User: The target is the putative mRNA interferase YoeB: MSQKTKLQNKKAATENAQVSFTTIGWEDFEHWRASDTKIHAEICRLIGECMRTPFEGLGKPEPLKGDLSGYWSRRITKEHRFVYYFSAGMLTVIACRYHY
The starting antibody Fv, numbered sequentially along each chain, is: VH: QVQLTESGPGLVAPSQSLSITCTVSGFSLTKYFVHWVRQPPGKGLEWLVVIDPFGNKGYNSALKSRLSISKDNSKSQVFLKMNSLQTDDTAMYYCARRQGGLYWGQGTTLTVSS VL: DIELTQSPATLSVTPGDSVSLSCRASQSILKSLHWYQQKSHESPRLLIKYASKLESGIPSRFSGSGSGTDFTLSINSVETEDFGMYFCQQQALLRATFGGGTKLEIK

Computed backbone of the complex, before any changes:
């Protein structure tokens, strides 16, 4: 396998990394993009962190329990949480405004 | 065109079970939360249950033992079941799509009568 | 569980009056509160989301305010089409609660 083919495979894998939003997640994300650039930037940082290490790292990630079992949470601020689902290389942003 | 349409049996005897279907169009159940809410005649709104895009569910705690919700994403249908019906379960039953707040279907009437 | 208390239960007014309807939450819900109007024989209609954001197509005489536990829906110069029921709703990710409603009726 050539070095060019190995590089192309890495580029394709990186280009195929996926972030998806529920409609709540997207509405929250758009809200922050329009209203608070610091919170928006922190959410973008948490998205990147989730793609690198979905269950460890920034924001004190913790698994949610009860009816929310299967979701994870990271802290954005005292009042706001980043709620997400990660499986099979895809991050889904469930919500990123308010507490769950 | 976004639509939610409820369909159910109309009349059910006490102690039996309710099954109501919400058929949606113009949006995907893989992206939206769907709620069920009921309203007894002349009374207020009572939230029942929600199902999210991944099938996680939240319930009115007072009714949880009698409620179940499921969906079929490919058929664009959400299903509500309620067991052990009593006459005070008589109400209009709505499904609603969440986009910030709730956007409601037309509702379907359930009468529980012996 | 969150409880929402709406007051008054009934409000009798003449068209042209300005009114305020109250919704109080049992604990802080920040701004995660929505308002609905329901006219006779109709489904509820979203008026205000997130305490103060007017829904598209709703007349500007409607406004909402509040945060935390105390919320207000205001109607400036009530019109005859505004009579009906008004409900507040707390919205969480996998839970919701409605207030008991306020009936706005013609005096």
């Amino acid at each position: 396998m050539s070095q060019k083919t190995k590089l192309q495979n890495k580029k394709a894998a990186t280009e195929n990394a996926q972030v998806s939003f529920t409609t709540i997640g997207w509405e929250d994300f758009e809200h922050w993009r329009a209203s608070d650039t610091k919170i928006h930037a922190e959410i973008c940082r948490l998205i990147g962190e989730c793609m690198r290490t979905p269950f460890e790292g920034l924001g004190k990630p913790e698994p949610l329990k009860g009816d929310l079992s299967g979701y994870w949470s990271r802290r954005i601020t005292k009042e706001h949480r980043f709620v997400y689902y990660f499986s099979a290389g895809m991050l889904t942003v469930i919500a990123c405004r308010y507490h769950y | 065109q976004v639509q939610l349409t409820e369909s159910g049996p109309g009349l059910v005897a006490p102690s039996q079970s309710l099954s109501i279907t919400c058929t949606v169009s113009g949006f995907s159940l893989t992206k939206y939360f769907v709620h069920w809410v009921r309203q007894p005649p002349g009374k207020g709104l009572e939230w029942l249950v929600v199902i999210d895009p991944f099938g996680n569910k939240g319930y009115n705690s007072a009714l949880k033992s009698r409620l179940s919700i499921s969906k079929d994403n490919s058929k664009s249908q959400v299903f509500l079941k309620m067991n052990s019906l009593q006459t005070d379960d008589t109400a209009m039953y709505y499904c609603a799509r969440r986009q910030g707040g709730l956007y409601w279907g037309q509702g379907t009437t359930l009468t529980v009568s012996s | 569980d969150i409880e929402l208390t709406q007051s008054p239960a009934t409000l009798s007014v003449t068209p042209g009056d300005s009114v305020s309807l109250s919704c109080r939450a049992s604990q802080s819900i920040l701004k995660s509160l929505h308002w609905y109007q329901q006219k006779s024989h109709e489904s509820p209609r979203l008026l205000i989301k997130y305490a103060s954001k007017l829904e598209s197509g709703i007349p500007s005489r409607f406004s909402g305010s509040g945060s935390g536990t105390d919320f207000t829906l205001s109607i400036n110069s009530v019109e005859t089409e505004d009579f009906g029921m008004y409900f507040c709703q707390q919205q969480a990710l996998l839970r919701a609660t409605f207030g008991g409603g306020t009936k706005l009726e013609i005096k």

Advisor: All structures and binding effects here are model predictions, so experiments might show something different.

User: Would you expect light-chain L30R to destabilise the complex?

Advisor: Yes, it is likely to be greatly destabilised. L30, in CDR-L1, rests against target Y98, and with arginine no reliable pose emerges. A long, charged side chain may fit poorly beside that ring. The starting sequence remains the working design.

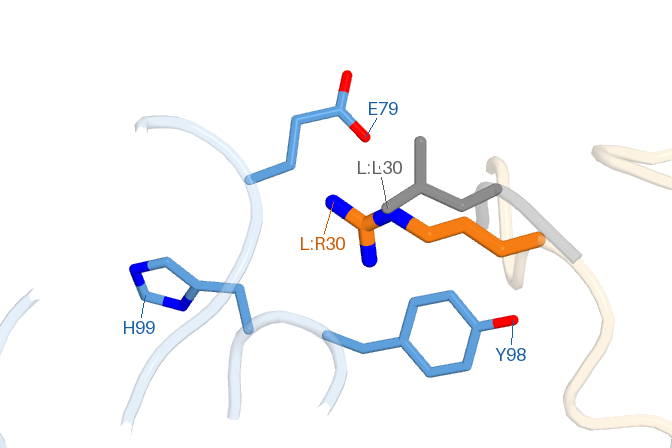
Light-chain L30R near target E79, Y98 and H99, with the old side chain gray, the new one orange and the target's residues blue. Dashes in these pictures mark polar contacts in a single prediction; the text counts only contacts that most of the models share.

User: Is the variant with heavy-chain D52T and G100L a stronger or weaker candidate?

Advisor: Much weaker, the prediction suggests, so both are dropped. D52 in CDR-H2 hydrogen-bonds to target Y71, and the backbone of G100 in CDR-H3 bonds to target E27. The variant has no dependable pose. Threonine may miss the tyrosine hydroxyl, but neither edit is isolated.

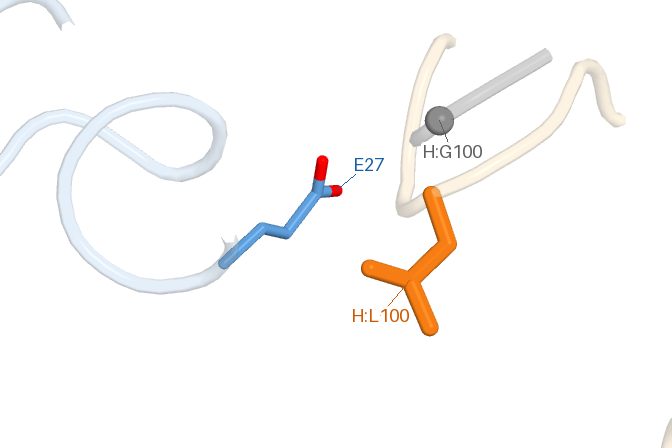
Heavy-chain G100L beside target E27.

User: Can heavy-chain F33L be regarded as beneficial?

Advisor: No, it is predicted to be detrimental, and is discarded. Leucine in this CDR-H1 position touches target I24, as phenylalanine does. However, heavy-chain K31 loses its hydrogen bond to target S20 and its backbone pairing with target T23, while light-chain K49 loses its salt bridge to target E27.

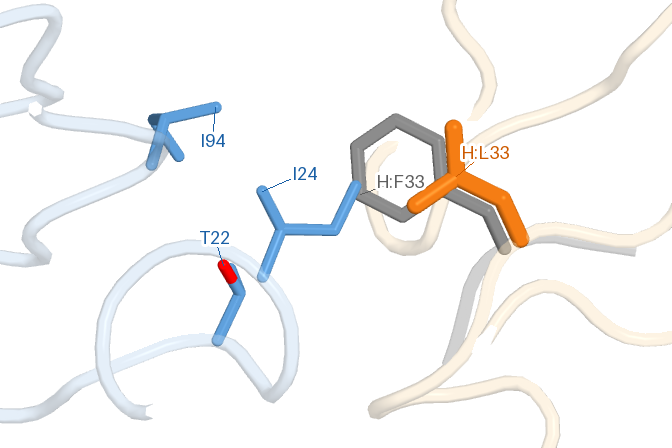
Heavy-chain F33L with target T22, I24 and I94.

User: In which direction does light-chain S32W push binding?

Advisor: Sharply downward in the model, so serine stays. This small CDR-L1 residue sits against target Y98. With tryptophan the antibody has no reliable placement, probably because the double ring needs more room than is available.

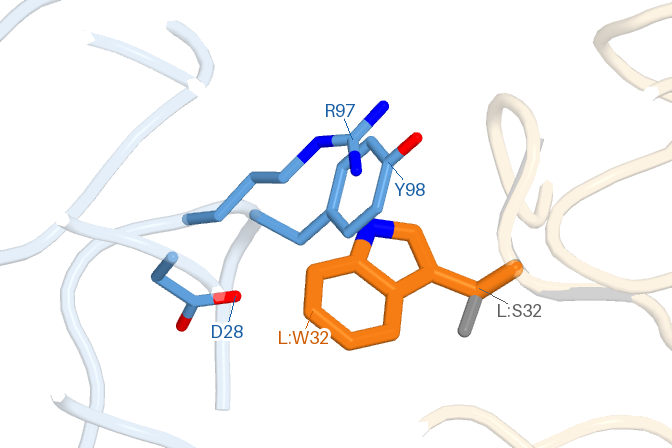
Light-chain S32W laid onto the earlier design's pose, near target D28, R97 and Y98.

User: Is heavy-chain F33Q a gain, a loss or neutral?

Advisor: A predicted gain, and it becomes the working design. Glutamine keeps the contact with target I24. Heavy-chain N56 gains hydrogen bonds to the backbone of target D67 and S69, and light-chain L93 reaches target Y100. Heavy-chain K31 loses the same bonds as with leucine, and heavy-chain G100 loses its bond to target E27. The I24 contact cannot explain why glutamine fares better than leucine; the new contacts elsewhere may.

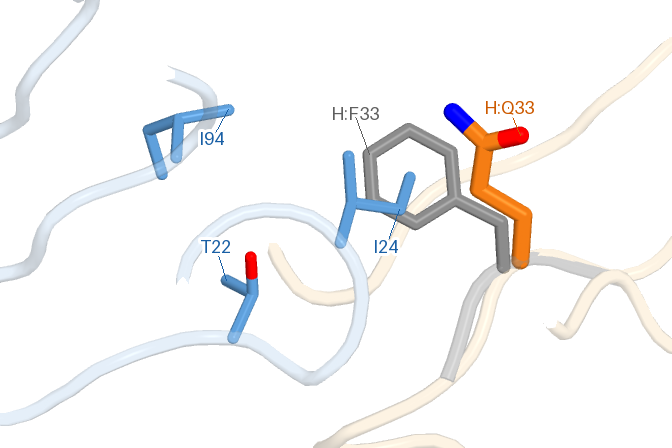
Heavy-chain F33Q with target T22, I24 and I94.

User: Should heavy-chain N56G destabilise the complex?

Advisor: Yes, it likely does, so asparagine stays. N56, in CDR-H2, bonds to the backbone of target D67 and S69 and leans on target Y71, whereas glycine only grazes Y71. Heavy-chain F54 also loses contact with target Y71 and Y85. A new salt bridge from heavy-chain K64 to target D67 apparently cannot replace the amide's grip on this loop.

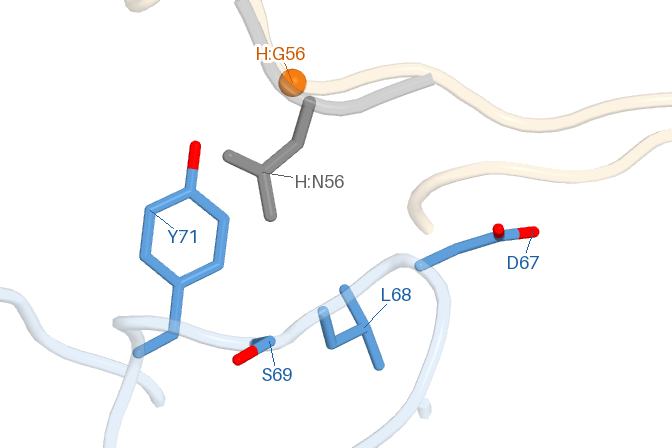
Heavy-chain N56G with target D67, L68, S69 and Y71.

User: Does heavy-chain P53R make a stronger or weaker candidate?

Advisor: A far weaker one by prediction, with no credible pose, and it is set aside. P53 has no consistent target contact, so lost contacts do not explain this. Proline may shape CDR-H2, or arginine may crowd the interface.

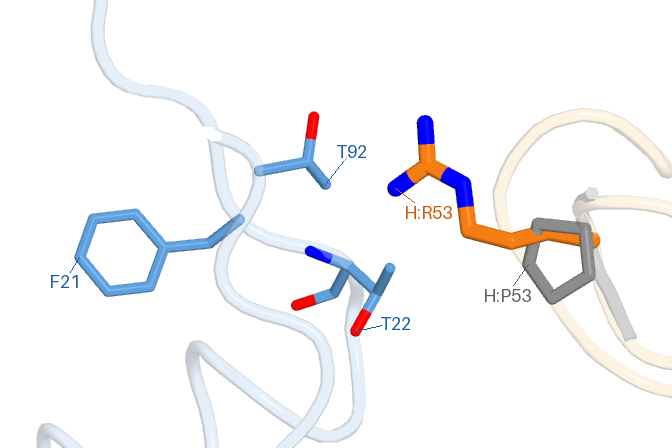
Heavy-chain P53R laid onto the earlier design's pose, near target F21, T22 and T92.

User: Are heavy-chain Q99K and G100Y, with light-chain S32T, beneficial?

Advisor: Yes, they are predicted to help, and all three enter the working design. In CDR-H3, Q99 and G100 only skim target E27. The new lysine brushes target T23 and E27, while the tyrosine lies against E27 and bonds to it through the backbone. Light-chain T32 keeps serine's contact with target Y98.

Heavy-chain K31 regains its backbone pairing with target T23, and heavy-chain P53 meets target T22. Light-chain Y50 trades target E27 for R97, and light-chain L30 loses target E79. No single edit can be credited.

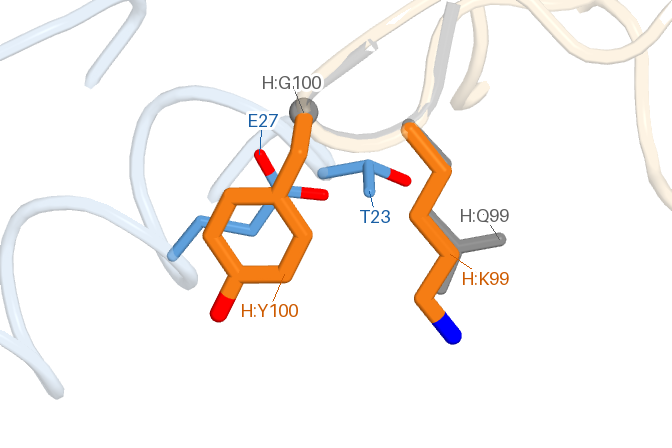
Heavy-chain G100Y and Q99K with target T23 and E27.

User: Which way do heavy-chain Y32N and Y100G push binding?

Advisor: Upward in the model, so both are carried forward. In CDR-H1, asparagine hydrogen-bonds to target T23, where tyrosine simply rests against it. Glycine at heavy-chain 100 keeps the backbone bond to target E27, suggesting that the ring there is dispensable. Light-chain K49 regains its salt bridge to target E27, and heavy-chain D52 and K99 settle against target Y71 and T23 respectively, though light-chain L93 leaves target I24.

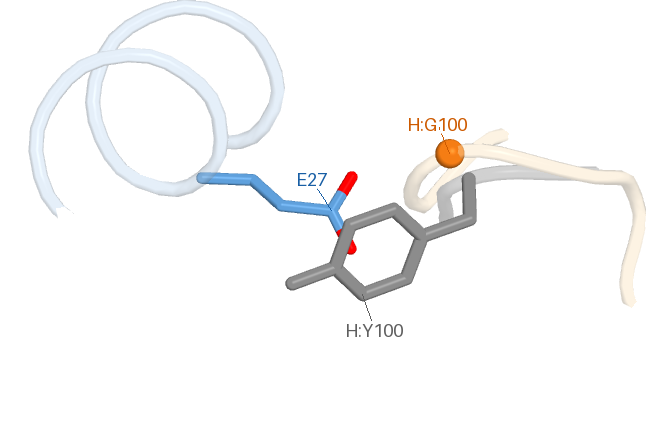
Heavy-chain Y100G beside target E27.

User: How would you label light-chain L93E: gain, loss or neutral?

Advisor: A large predicted loss, and it is not kept. L93, in CDR-L3, nestles among target L68, I94, A95 and Y100. Glutamate yields no trustworthy pose, plausibly because burying a charge in this hydrophobic patch is costly.

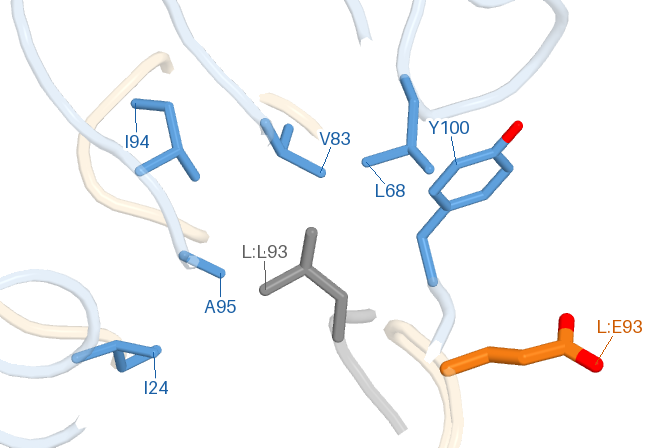
Light-chain L93E laid onto the earlier design's pose, near target I24, L68, V83, I94, A95 and Y100.

User: Would you expect light-chain L93Q and R95T to destabilise the complex?

Advisor: Yes, likely severely, so neither is adopted. No reliable pose is found. Glutamine brings a polar group to leucine's hydrophobic patch, and threonine cannot form R95's salt bridge to target D67. Either change could be responsible.

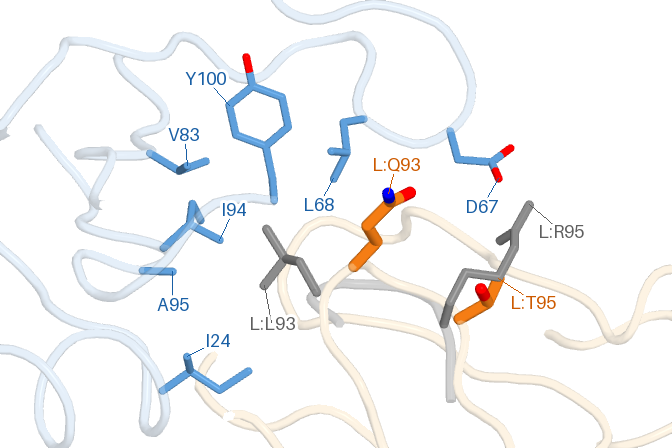
Light-chain L93Q and R95T laid onto the earlier design's pose, near target I24, D67, L68, V83, I94, A95 and Y100.

User: Is the candidate stronger or weaker with heavy-chain D52V, P53N and R98F?

Advisor: Far weaker, it seems from the prediction, and the working design stands. The original residues bond to target Y71, touch target T22 and lie against target I24, respectively. The variant cannot be placed with confidence. Valine lacks aspartate's hydrogen-bonding group, but the other edits may matter too.

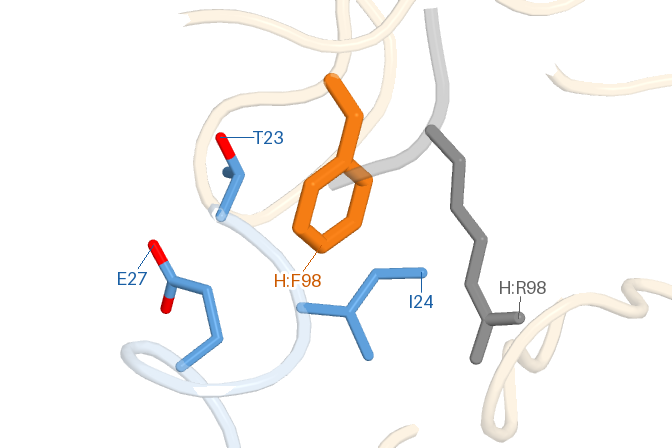
Heavy-chain R98F with target T23, I24 and E27.

User: Are heavy-chain G100A and light-chain L30A and A92T beneficial?

Advisor: No, together they are predicted to be inconsequential, and are not retained. Heavy-chain A100 loses the backbone bond to target E27, whose salt bridge passes from light-chain K49 to heavy-chain K99. Light-chain A30 still touches target Y98, so leucine's bulk seems unnecessary. Light-chain T92 gives up only a faint contact with target Y100.

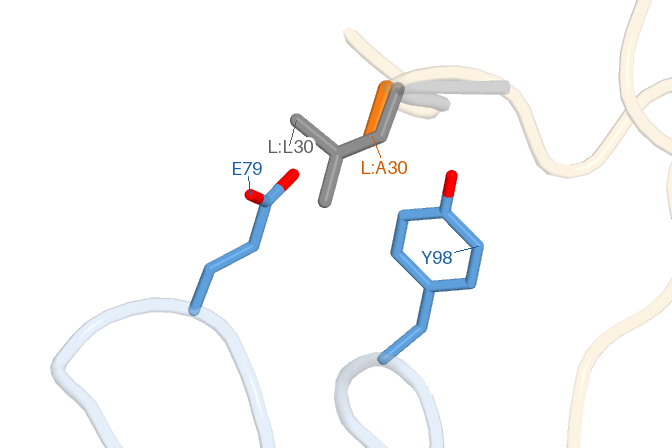
Light-chain L30A with target E79 and Y98.

User: Where do heavy-chain K57R and K99L, with light-chain Y50Q, push binding?

Advisor: Predicted binding stays about where it is, as does the working design. Heavy-chain R57 grazes target D67 just as lysine does, and heavy-chain L99 loosens the contact with target T23. In CDR-L2, glutamine gives up target R97 but keeps touching target Y98 and adds a hydrogen bond to it. Heavy-chain N56 also meets target L68. These changes may offset each other.

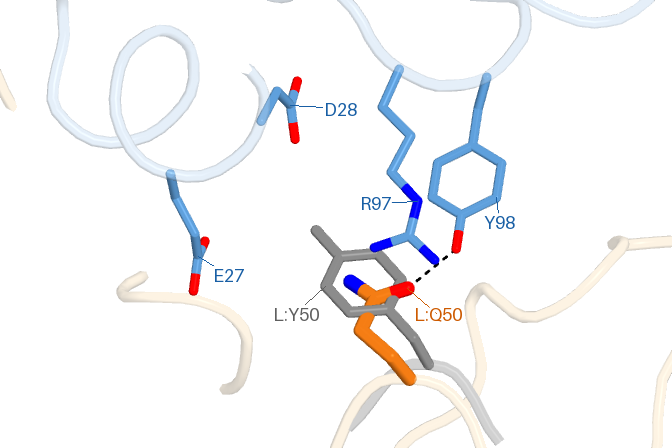
Light-chain Y50Q with target E27, D28, R97 and Y98.

User: Are heavy-chain N32Y and K99T a gain, a loss or neutral?

Advisor: A predicted loss, so both are left out. Tyrosine touches target T23 without asparagine's hydrogen bond, and threonine leaves T23, only skimming target E27. Heavy-chain D52 also loses its packing against target Y71. Since the K99L variant holds up, the missing hydrogen bond is the likelier cause, though it is not isolated.

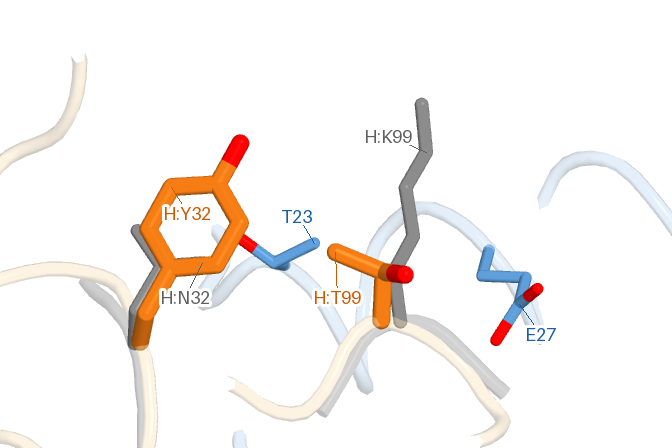
Heavy-chain K99T and N32Y with target T23 and E27.

User: Which design is best overall?

Advisor: The one with heavy-chain Y32N, F33Q and Q99K and light-chain S32T, predicted to bind far better than the start, with a confidently modelled interface: VH: QVQLTESGPGLVAPSQSLSITCTVSGFSLTKNQVHWVRQPPGKGLEWLVVIDPFGNKGYNSALKSRLSISKDNSKSQVFLKMNSLQTDDTAMYYCARRKGGLYWGQGTTLTVSS VL: DIELTQSPATLSVTPGDSVSLSCRASQSILKTLHWYQQKSHESPRLLIKYASKLESGIPSRFSGSGSGTDFTLSINSVETEDFGMYFCQQQALLRATFGGGTKLEIK

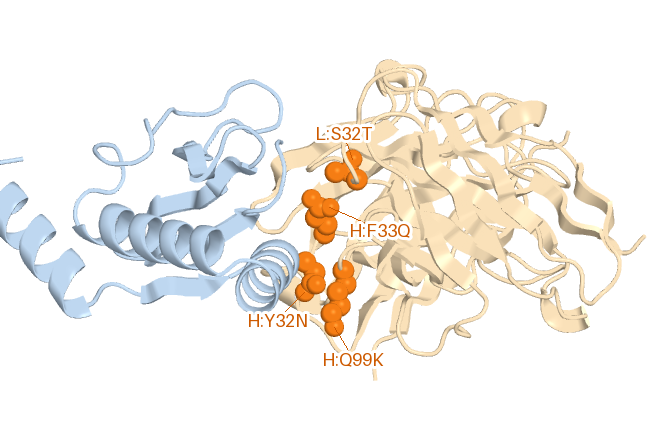
The whole final complex, with the target pale blue, the binder pale orange and the side chains that differ from the start as orange spheres.

User: What does this target want from a binder?

Advisor: The predictions favor hydrophobic side chains at two patches: light-chain L93 against target L68, I94, A95 and Y100, and heavy-chain F54 against target Y71, Y85, T92 and I94, although F54 is never varied.

Around these, they favor polar partners: heavy-chain N56 for the backbone of target D67 and S69, heavy-chain D52 for target Y71, and heavy-chain K31's backbone and N32 for target T23. Glutamine suits heavy-chain 33, beside target I24. Light-chain R95 and K49 supply positive charges for target D67 and E27, and a small residue suits light-chain 32, beside target Y98.

They argue against charge at light-chain 93, tryptophan at light-chain 32, arginine at light-chain 30 or heavy-chain 53, leucine at heavy-chain 33, and removing the amide at heavy-chain 56.